Refitting a Helical Minibinder to the Face of a Response Regulator

The target is a response regulator from Mesonia, a member of the family that receives signals in bacterial two-component systems. The surface covered by the binder is built mainly on one target helix. Ile11, Phe14 and Leu15 give it a greasy centre, Tyr12 adds an aromatic ring, and Lys10 and Lys18 add positive charge. Loops border this helix, bringing Asp8 and Asp9, Phe33, and the pair Lys111 and Pro112.

Target sequence: MEVCIIDDDKIYQFLLRKTINIVNPEITVNSYFNGLEAITAFEKIDSCCDVILLDLNMPKMDGWEFIKEYQKLKNKAQPFPQIYISTSSIAEEDKIRALSFQNIIKGYLTKPITIQVIKKIIS

The binder is a minibinder of 68 residues that meets this surface mostly with its first and third helices.

Starting binder sequence: QSKAETLEEVYDSGDAEALEKYAEKLYEESIGNPSKRQIFRWFLELIQYDFDDPEVMKVVIKSLKRLQ

The predicted pose of the binder on its target:
């Protein structure tokens, strides 16, 4: 199983990688620090993410833009990854926008993402 | 001093003194900032899972008292 973390916060990235490792050390974790970095990498190689933990507020390419660009990729992961939106708080506007992506977004996770939440996602 | 170690370097070292210095940094950043307070707590919780070193546990205990 491969988990991809797309989030511009380096401390959060590290703590989340460690949390996933505690739950299952055999999981491969790939980190991308904004949506553009992730899309650029995925264009060069086949995407293999089983789960995407996606932040909304990122420089260069935010989380909503990432989802739109990911859908355009010719070499998307098969089966399609389980995309979770991770955010510090879920604004009403974000919930409304999420309805247009409801067939793509598996769920919403409030930061910080705990061990118990990670267990549910990767089980 | 201006050559600050990354969180990964400090954490992977397992050195109690390095971990204490980083915990101090996170504590100072947490003052008046609820989100950074949760990051500080999360860091301490992970150390408890990953380390079985009495000197590291002293750092955790000291740091947890600061959260009170």
């Amino acid at each position: 199983m491969e988990v991809c973390i797309i989030d511009d916060d380096k401390i959060y990235q590290f703590l989340l990688r460690k949390t996933i490792n505690i739950v299952n050390p055999e999981i491969t974790v790939n980190s991308y620090f904004n949506g553009l970095e992730a899309i650029t990498a995925f264009e060069k190689i086949d995407s293999c993410c089983d789960v995407i933990l996606l932040d909304l507020n990122m420089p260069k390419m935010d989380g909503w833009e990432f989802i739109k660009e990911y859908q355009k990729l010719k070499n998307k992961a098969q089966p399609f990854p389980q995309i979770y939106i991770s955010t510090s708080s879920i604004a009403e506007e974000d919930k409304i926008r999420a309805l247009s992506f409801q067939n793509i977004i598996k769920g919403y996770l409030t930061k910080p993402i705990t061990i118990q939440v990670i267990k549910k996602i990767i089980s | 001093q201006s050559k600050a170690e990354t969180l990964e370097e400090v954490y992977d070292s397992g050195d109690a003194e390095a971990l204490e210095k980083y915990a101090e940094k996170l504590y100072e950043e947490s003052i008046g900032n609820p989100s950074k307070r949760q990051i500080f707590r999360w860091f301490l919780e992970l150390i408890q899972y990953d380390f079985d070193d009495p000197e590291v546990m002293k750092v955790v205990i000291k740091s947890l008292k600061r959260l009170q």

In the starting model, binder Leu7, Glu8 and Tyr11 on helix 1 lie against the target helix, and Asp12 forms a salt bridge with target Lys18. On helix 3, Ile39, Trp42, Phe43, Leu46 and Tyr49 supply a mostly hydrophobic strip. Trp42 reaches target Tyr12, Leu15, Leu16 and Pro112, and hydrogen-bonds to Thr19.

The structures are computed, and so is every outcome: each one reflects how a structure prediction model scores the interface, with no experiment behind it. Whether any of these designs binds in reality is unknown.

The first variant combines the mutations Tyr11 to Glu and Tyr49 to Leu. In the baseline, Tyr11 packs against target Phe14 and Lys18, while Tyr49 touches Ile22 and Ile115. The variant is far inferior by the score, so the baseline stands. The model no longer places the binder with confidence, leaving no new contacts to read. Glu could attract Lys18 but has no aromatic ring to lay on Phe14, which may be part of the loss; the share due to Leu49 is unknown.

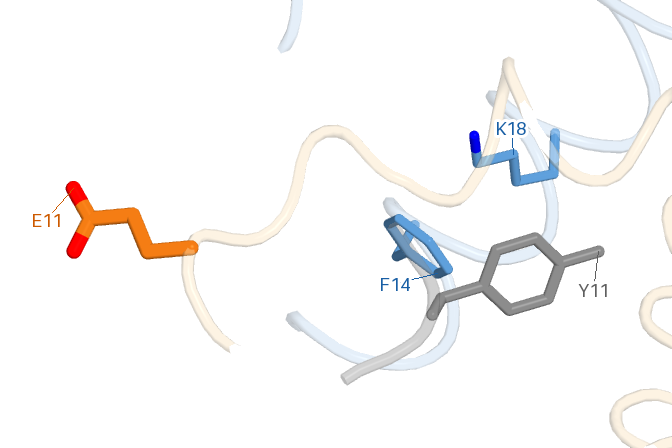
Binder Tyr11 to Glu beside target Phe14 and Lys18, with the old side chain in gray, the new one in orange and the target's residues in blue. Each close-up shows one of several predicted models, with close polar atoms joined by dashes; the text counts only contacts that most of the models share.

Next come Leu7 to Ile and Tyr11 to Ile, both on helix 1. Leu7 sits on target Ile11, Phe14 and Leu15, next to the patch that Tyr11 covers. By the score this variant, too, is far inferior, and the baseline is kept. Again the predicted placement is unreliable. Ile is hydrophobic but lacks the ring of Tyr, so lost aromatic cover over Phe14 is a plausible cause, although the change at Leu7 cannot be separated from it.

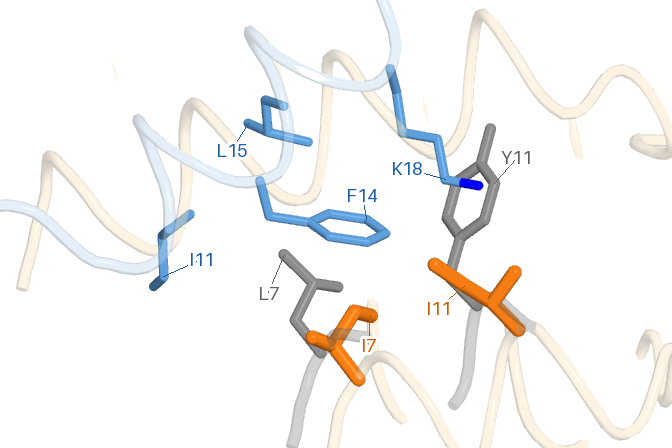
Binder Leu7 to Ile and Tyr11 to Ile near target Ile11, Phe14, Leu15 and Lys18.

Attention moves to helix 3 with Phe43 to Tyr and Leu46 to Glu. Phe43 rests on target Leu15, and Leu46 on Leu15 and Thr19. The variant proves far inferior by the score and is not carried forward. No dependable binding arrangement emerges. A charged Glu in place of Leu46 probably sits poorly against the hydrophobic side chain of Leu15 in this arrangement, but the pair does not show which mutation does the harm.

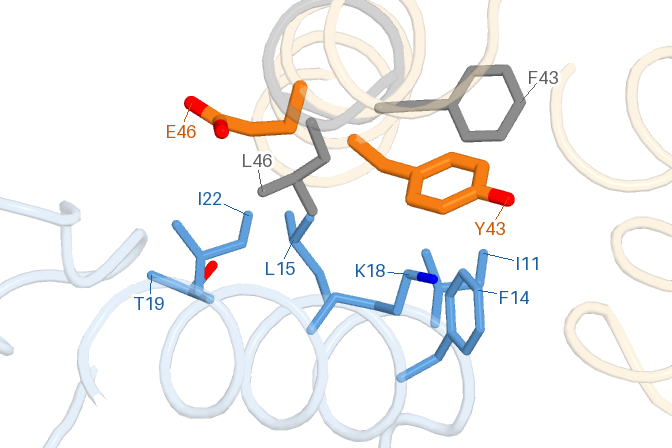
Binder Leu46 to Glu and Phe43 to Tyr with target Ile11, Phe14, Leu15, Lys18, Thr19 and Ile22.

A single mutation follows, Ile39 to Ala. Ile39 packs on target Leu15 from helix 3. The score puts this variant level with the baseline, which remains in place. Ala39 makes only slight contact with Ile11, Tyr12 and Leu15. Since most of the side chain can go at so little predicted cost, the bulk of Ile39 seems to contribute little.

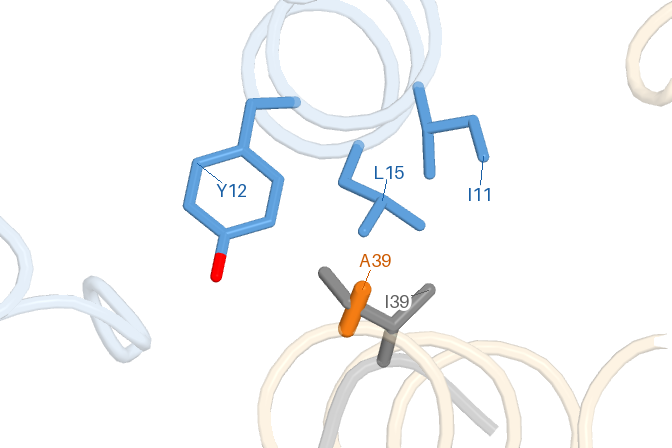
Binder Ile39 to Ala near target Ile11, Tyr12 and Leu15.

The same position changes again in Ile39 to Ser, now joined by Phe43 to Tyr. Both old side chains pack on target Leu15. This variant is superior by the score and becomes the new baseline. Ser39 hydrogen-bonds to target Asp9 and packs on Ile11, while Tyr43 keeps the contact with Leu15. The whole pose shifts: Trp42 leaves Leu15, Leu16 and Thr19 for Asp9 and Lys111, and Tyr11 gains Leu15. A small polar residue beside an acidic one is a reasonable explanation, but the gain belongs to the pair.

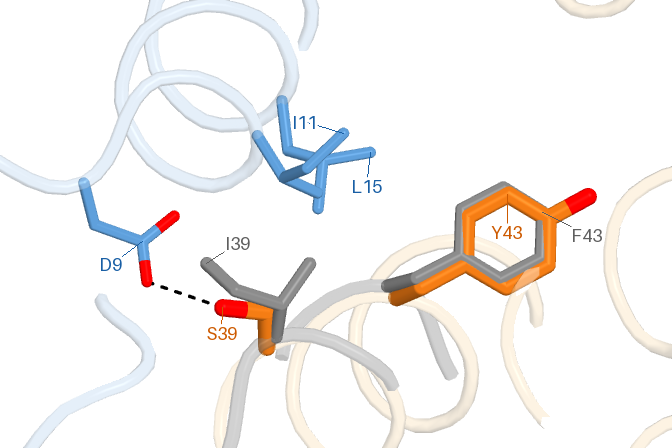
Binder Ile39 to Ser and Phe43 to Tyr near target Asp9, Ile11 and Leu15.

On this new baseline, helix 1 takes Leu7 to Val and Asp12 to Ser. Leu7 now packs on target Ile11 and Phe14, and Asp12 holds its salt bridge with Lys18. The variant is far inferior by the score, and the baseline does not change. The model loses its confident placement. Val is smaller than Leu and would cover less of the greasy patch, while Ser cannot pair with a lysine's charge; either loss, or both, could matter.

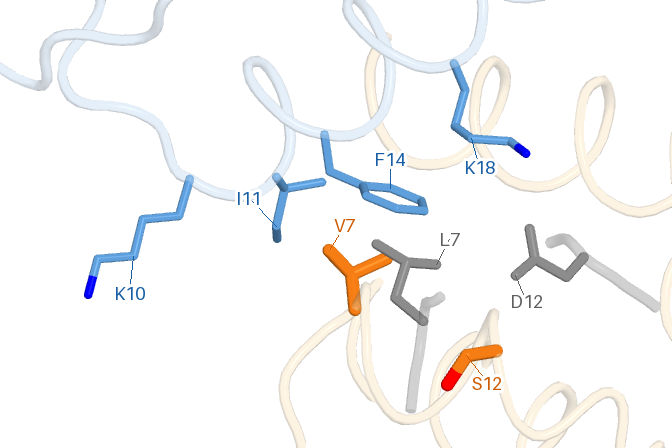
Binder Leu7 to Val and Asp12 to Ser near target Lys10, Ile11, Phe14 and Lys18.

Glu8 to Trp and Leu46 to Asn are tried together. Glu8 lies against target Phe14, and Leu46, since the shift, packs on Tyr12, Leu15, Pro112 and Thr114. Judged by the score, the result is far inferior, and the baseline holds. Neither new side chain has a trustworthy position. Asn is polar and uncharged, so it offers Leu15 little hydrophobic cover and Lys18 no opposite charge; Trp8 may be equally at fault through its size.

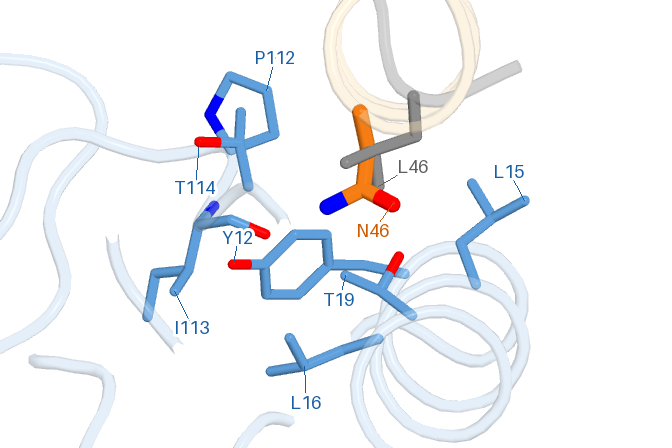
Binder Leu46 to Asn near target Tyr12, Leu15, Leu16, Thr19, Pro112, Ile113 and Thr114.

The next pair, Pro34 to Lys and Gln48 to Ala, lies on helix 3 at positions with no lasting contact with the target. The variant is inferior by the score, and the baseline is retained. The new residues make no steady contact either, yet the pose moves. Trp42 returns to Leu15, Leu16 and Thr19, while Ser39 loses its hydrogen bond to Asp9. That lost bond fits the weaker prediction, but the contacts do not explain why these two mutations move the pose.

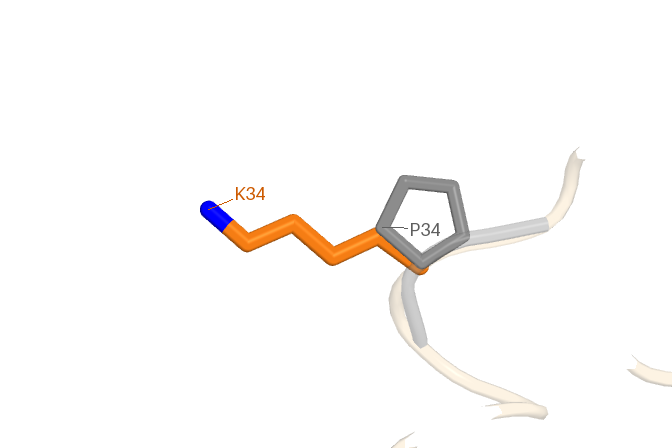
Binder Pro34 to Lys, with no target residue close enough to be drawn.

Lys36 to Arg and Leu46 to Glu come next, both on helix 3. Lys36 has no steady target contact, whereas Leu46 packs on Tyr12, Leu15, Pro112 and Thr114. The variant is superior by the score and becomes the baseline. Arg36 forms salt bridges with target Asp8 and Asp9 and hydrogen-bonds to the backbone of Asp8. Glu46 forms a salt bridge with Lys18 and still packs on Leu15. The pose shifts as well: Glu29 pairs with Lys10, Tyr43 reaches Ile11, and Asp12 lets go of Lys18. Opposite charges now meet at both ends of the site, a likely source of the gain, though the two mutations are not separated.

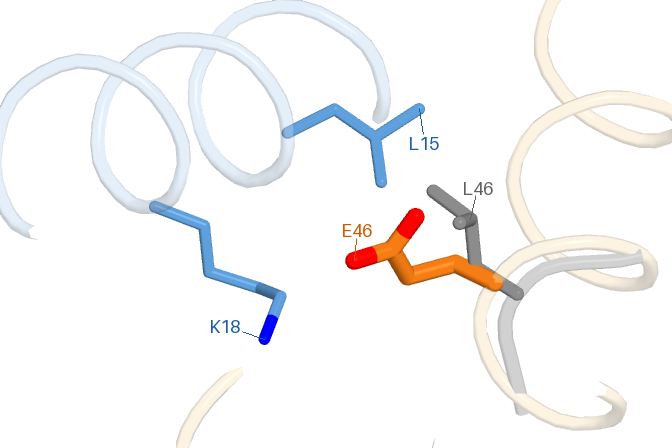
Binder Leu46 to Glu near target Leu15 and Lys18.

With Asp12 now free of target contacts, the mutation Asp12 to Tyr is tested alone. The variant is level with the baseline by the score, and Asp12 is kept. Tyr12 of the binder does pack on target Phe14, and Tyr43 also reaches that residue. Phe14 is already covered by other helix 1 side chains, so one more aromatic neighbour may add little.

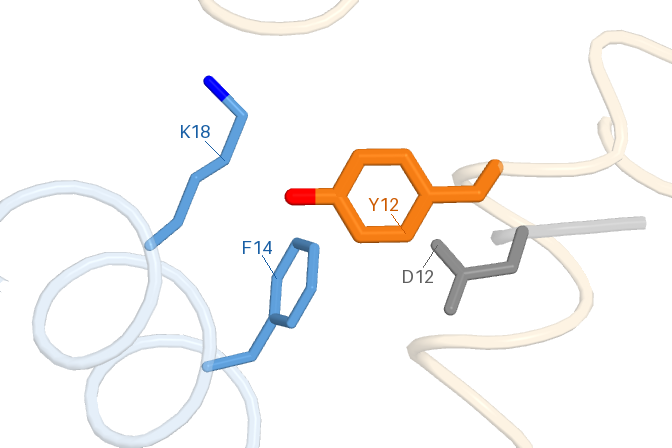
Binder Asp12 to Tyr near target Phe14 and Lys18.

Arg36 to Lys is then paired with Phe40 to Leu. Arg36 holds Asp8 and Asp9, while Phe40 only grazes target Ile11. This variant is inferior by the score, and the baseline keeps both Arg36 and Phe40. Lys36 barely meets Asp8, Asp9 and Ile11, although Leu40 packs on Ile11 and Lys3 comes against Lys10. Lys keeps the positive charge but lacks the broad, multiply bonding head of Arg, which probably explains the weaker hold on the aspartates. The effect of Leu40 is not isolated.

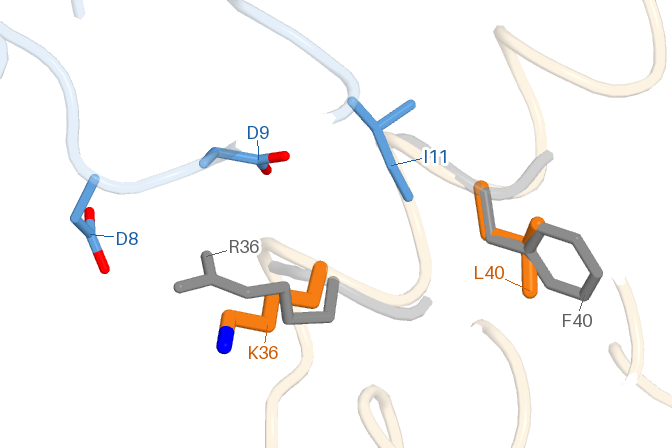
Binder Arg36 to Lys and Phe40 to Leu near target Asp8, Asp9 and Ile11.

Glu8 to Leu and Leu26 to Val form the next variant. Glu8 packs on target Phe14, and Leu26, on helix 2, packs on Ile11. The outcome is far inferior by the score, with the baseline unchanged. No reliable placement survives. Val26 is smaller and may fill less space beside Ile11, but Leu8 ought to suit a greasy neighbour such as Phe14, so the contacts alone do not account for so large a drop.

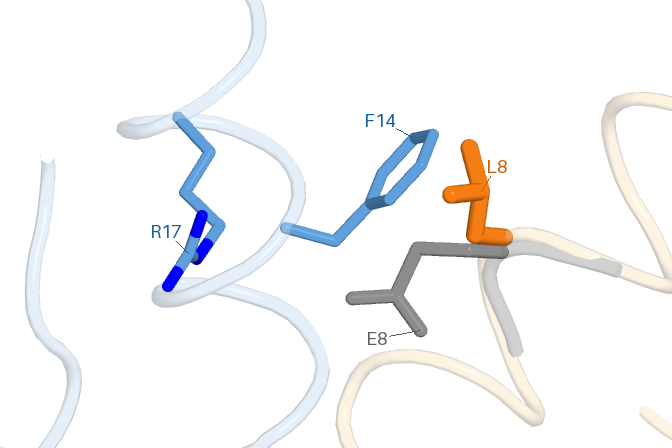
Binder Glu8 to Leu near target Phe14 and Arg17.

Near the start of helix 1, Lys3 to Glu is tried by itself. Lys3 makes no steady contact with the target. The variant is superior by the score and is carried forward as the baseline. Glu3 forms a salt bridge with target Lys10, and neighbouring Ala4 comes to rest on Phe33. Swapping a positive charge for a negative one near a lysine is the simplest explanation, and here the gain belongs to a single mutation.

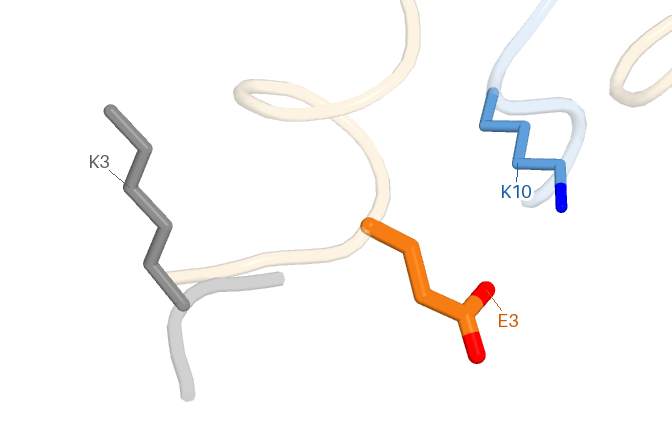
Binder Lys3 to Glu near target Lys10.

Asp12 to Tyr returns on this updated background, where Asp12 still touches nothing on the target. Once more the variant is level by the score, and the baseline stays. The new ring packs on Phe14 as before. The repeat supports the earlier reading that extra aromatic cover here brings little predicted benefit.

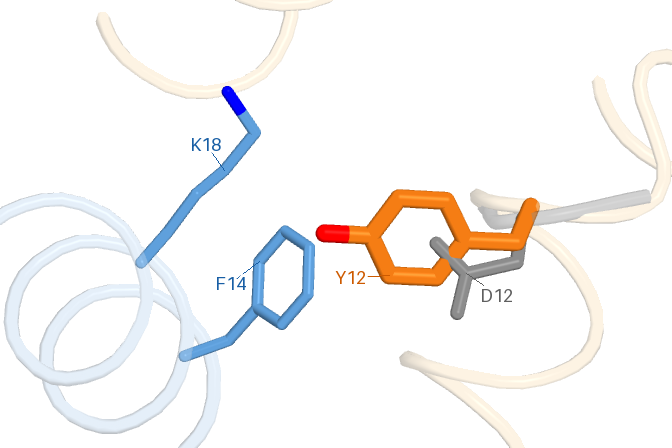
Binder Asp12 to Tyr near target Phe14 and Lys18, on the updated background.

Glu29 to Thr and Ser39 to His are combined. Glu29 on helix 2 forms a salt bridge with target Lys10; Ser39 hydrogen-bonds to Asp9 and packs on Ile11. The variant is far inferior by the score, and neither mutation is kept. The model gives no settled pose. Thr has no charge to offer Lys10, and His is much larger than Ser in a place that accepts small residues, so both changes are suspects.

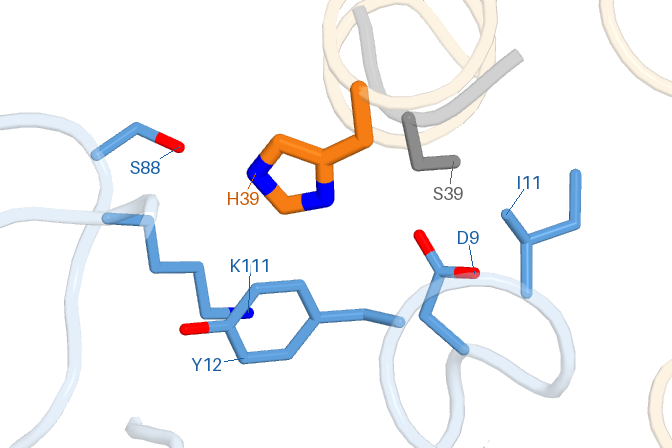
Binder Ser39 to His near target Asp9, Ile11, Tyr12, Ser88 and Lys111.

Trp42 to Val stands alone. Trp42 packs on target Tyr12, Lys111 and Pro112. The variant is far inferior by the score, so Trp42 remains. Confidence in the placement disappears. Val is far smaller and has no ring, which likely leaves this part of the surface poorly covered; with no second mutation present, the loss belongs to this position.

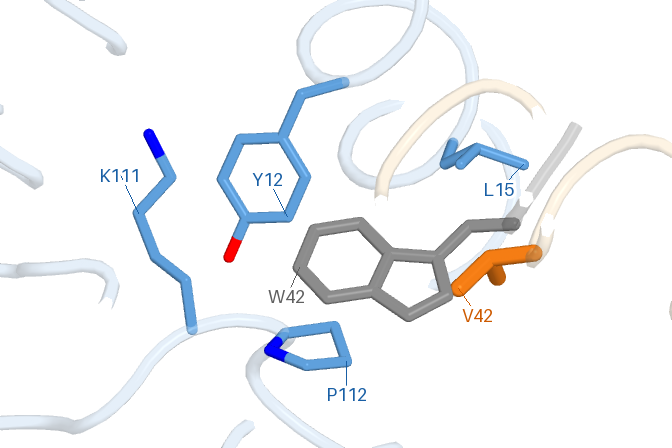
Binder Trp42 to Val near target Tyr12, Leu15, Lys111 and Pro112.

The best design overall is therefore the baseline that contains Glu3, Arg36, Ser39, Tyr43 and Glu46. It is far superior to the starting design by the score, and its predicted interface is confident.

Final binder sequence: QSEAETLEEVYDSGDAEALEKYAEKLYEESIGNPSRRQSFRWYLEEIQYDFDDPEVMKVVIKSLKRLQ

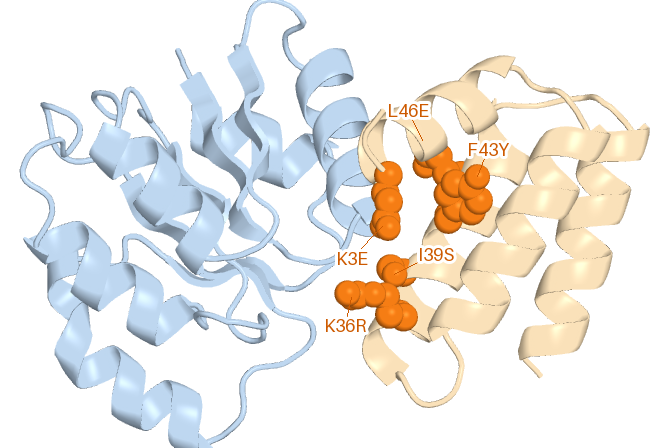
The whole final complex, with the target in pale blue, the binder in pale orange, and the side chains that differ from the start as orange spheres.

What the predictions favor for this target is a greasy, aromatic core framed by matched charges. Trp42 is the clearest anchor: a large aromatic side chain over Tyr12, Lys111 and Pro112, not to be cut down to Val. On helix 1, Leu7 and Tyr11 cover Ile11 and Phe14. Every variant that changes them fares far worse, so keeping them is prudent, though each loss involves a second mutation. The same caution applies to Glu8 beside Phe14 and Leu26 beside Ile11.

Around that core, acids suit the lysines and a base suits the aspartates. Glu3, the one charge gain seen in isolation, answers Lys10, with Glu29 alongside. Arg36 engages Asp8 and Asp9, and Lys appears to be a weaker substitute. Glu46 pairs with Lys18, as does Asp50, but Glu46 depends on context: it accompanies a large loss in the first pose and a gain, together with Arg36, in the later one. Position 39 favors a small side chain: Ala is tolerated, Ser can bond to Asp9, and His appears in a variant that fails. Position 12 is permissive toward Tyr once its salt bridge has gone. The things to avoid are trimming the large hydrophobic contacts, placing positive charge beside Lys10, and assuming that residues away from the interface are harmless to change, since they too can accompany a shifted pose.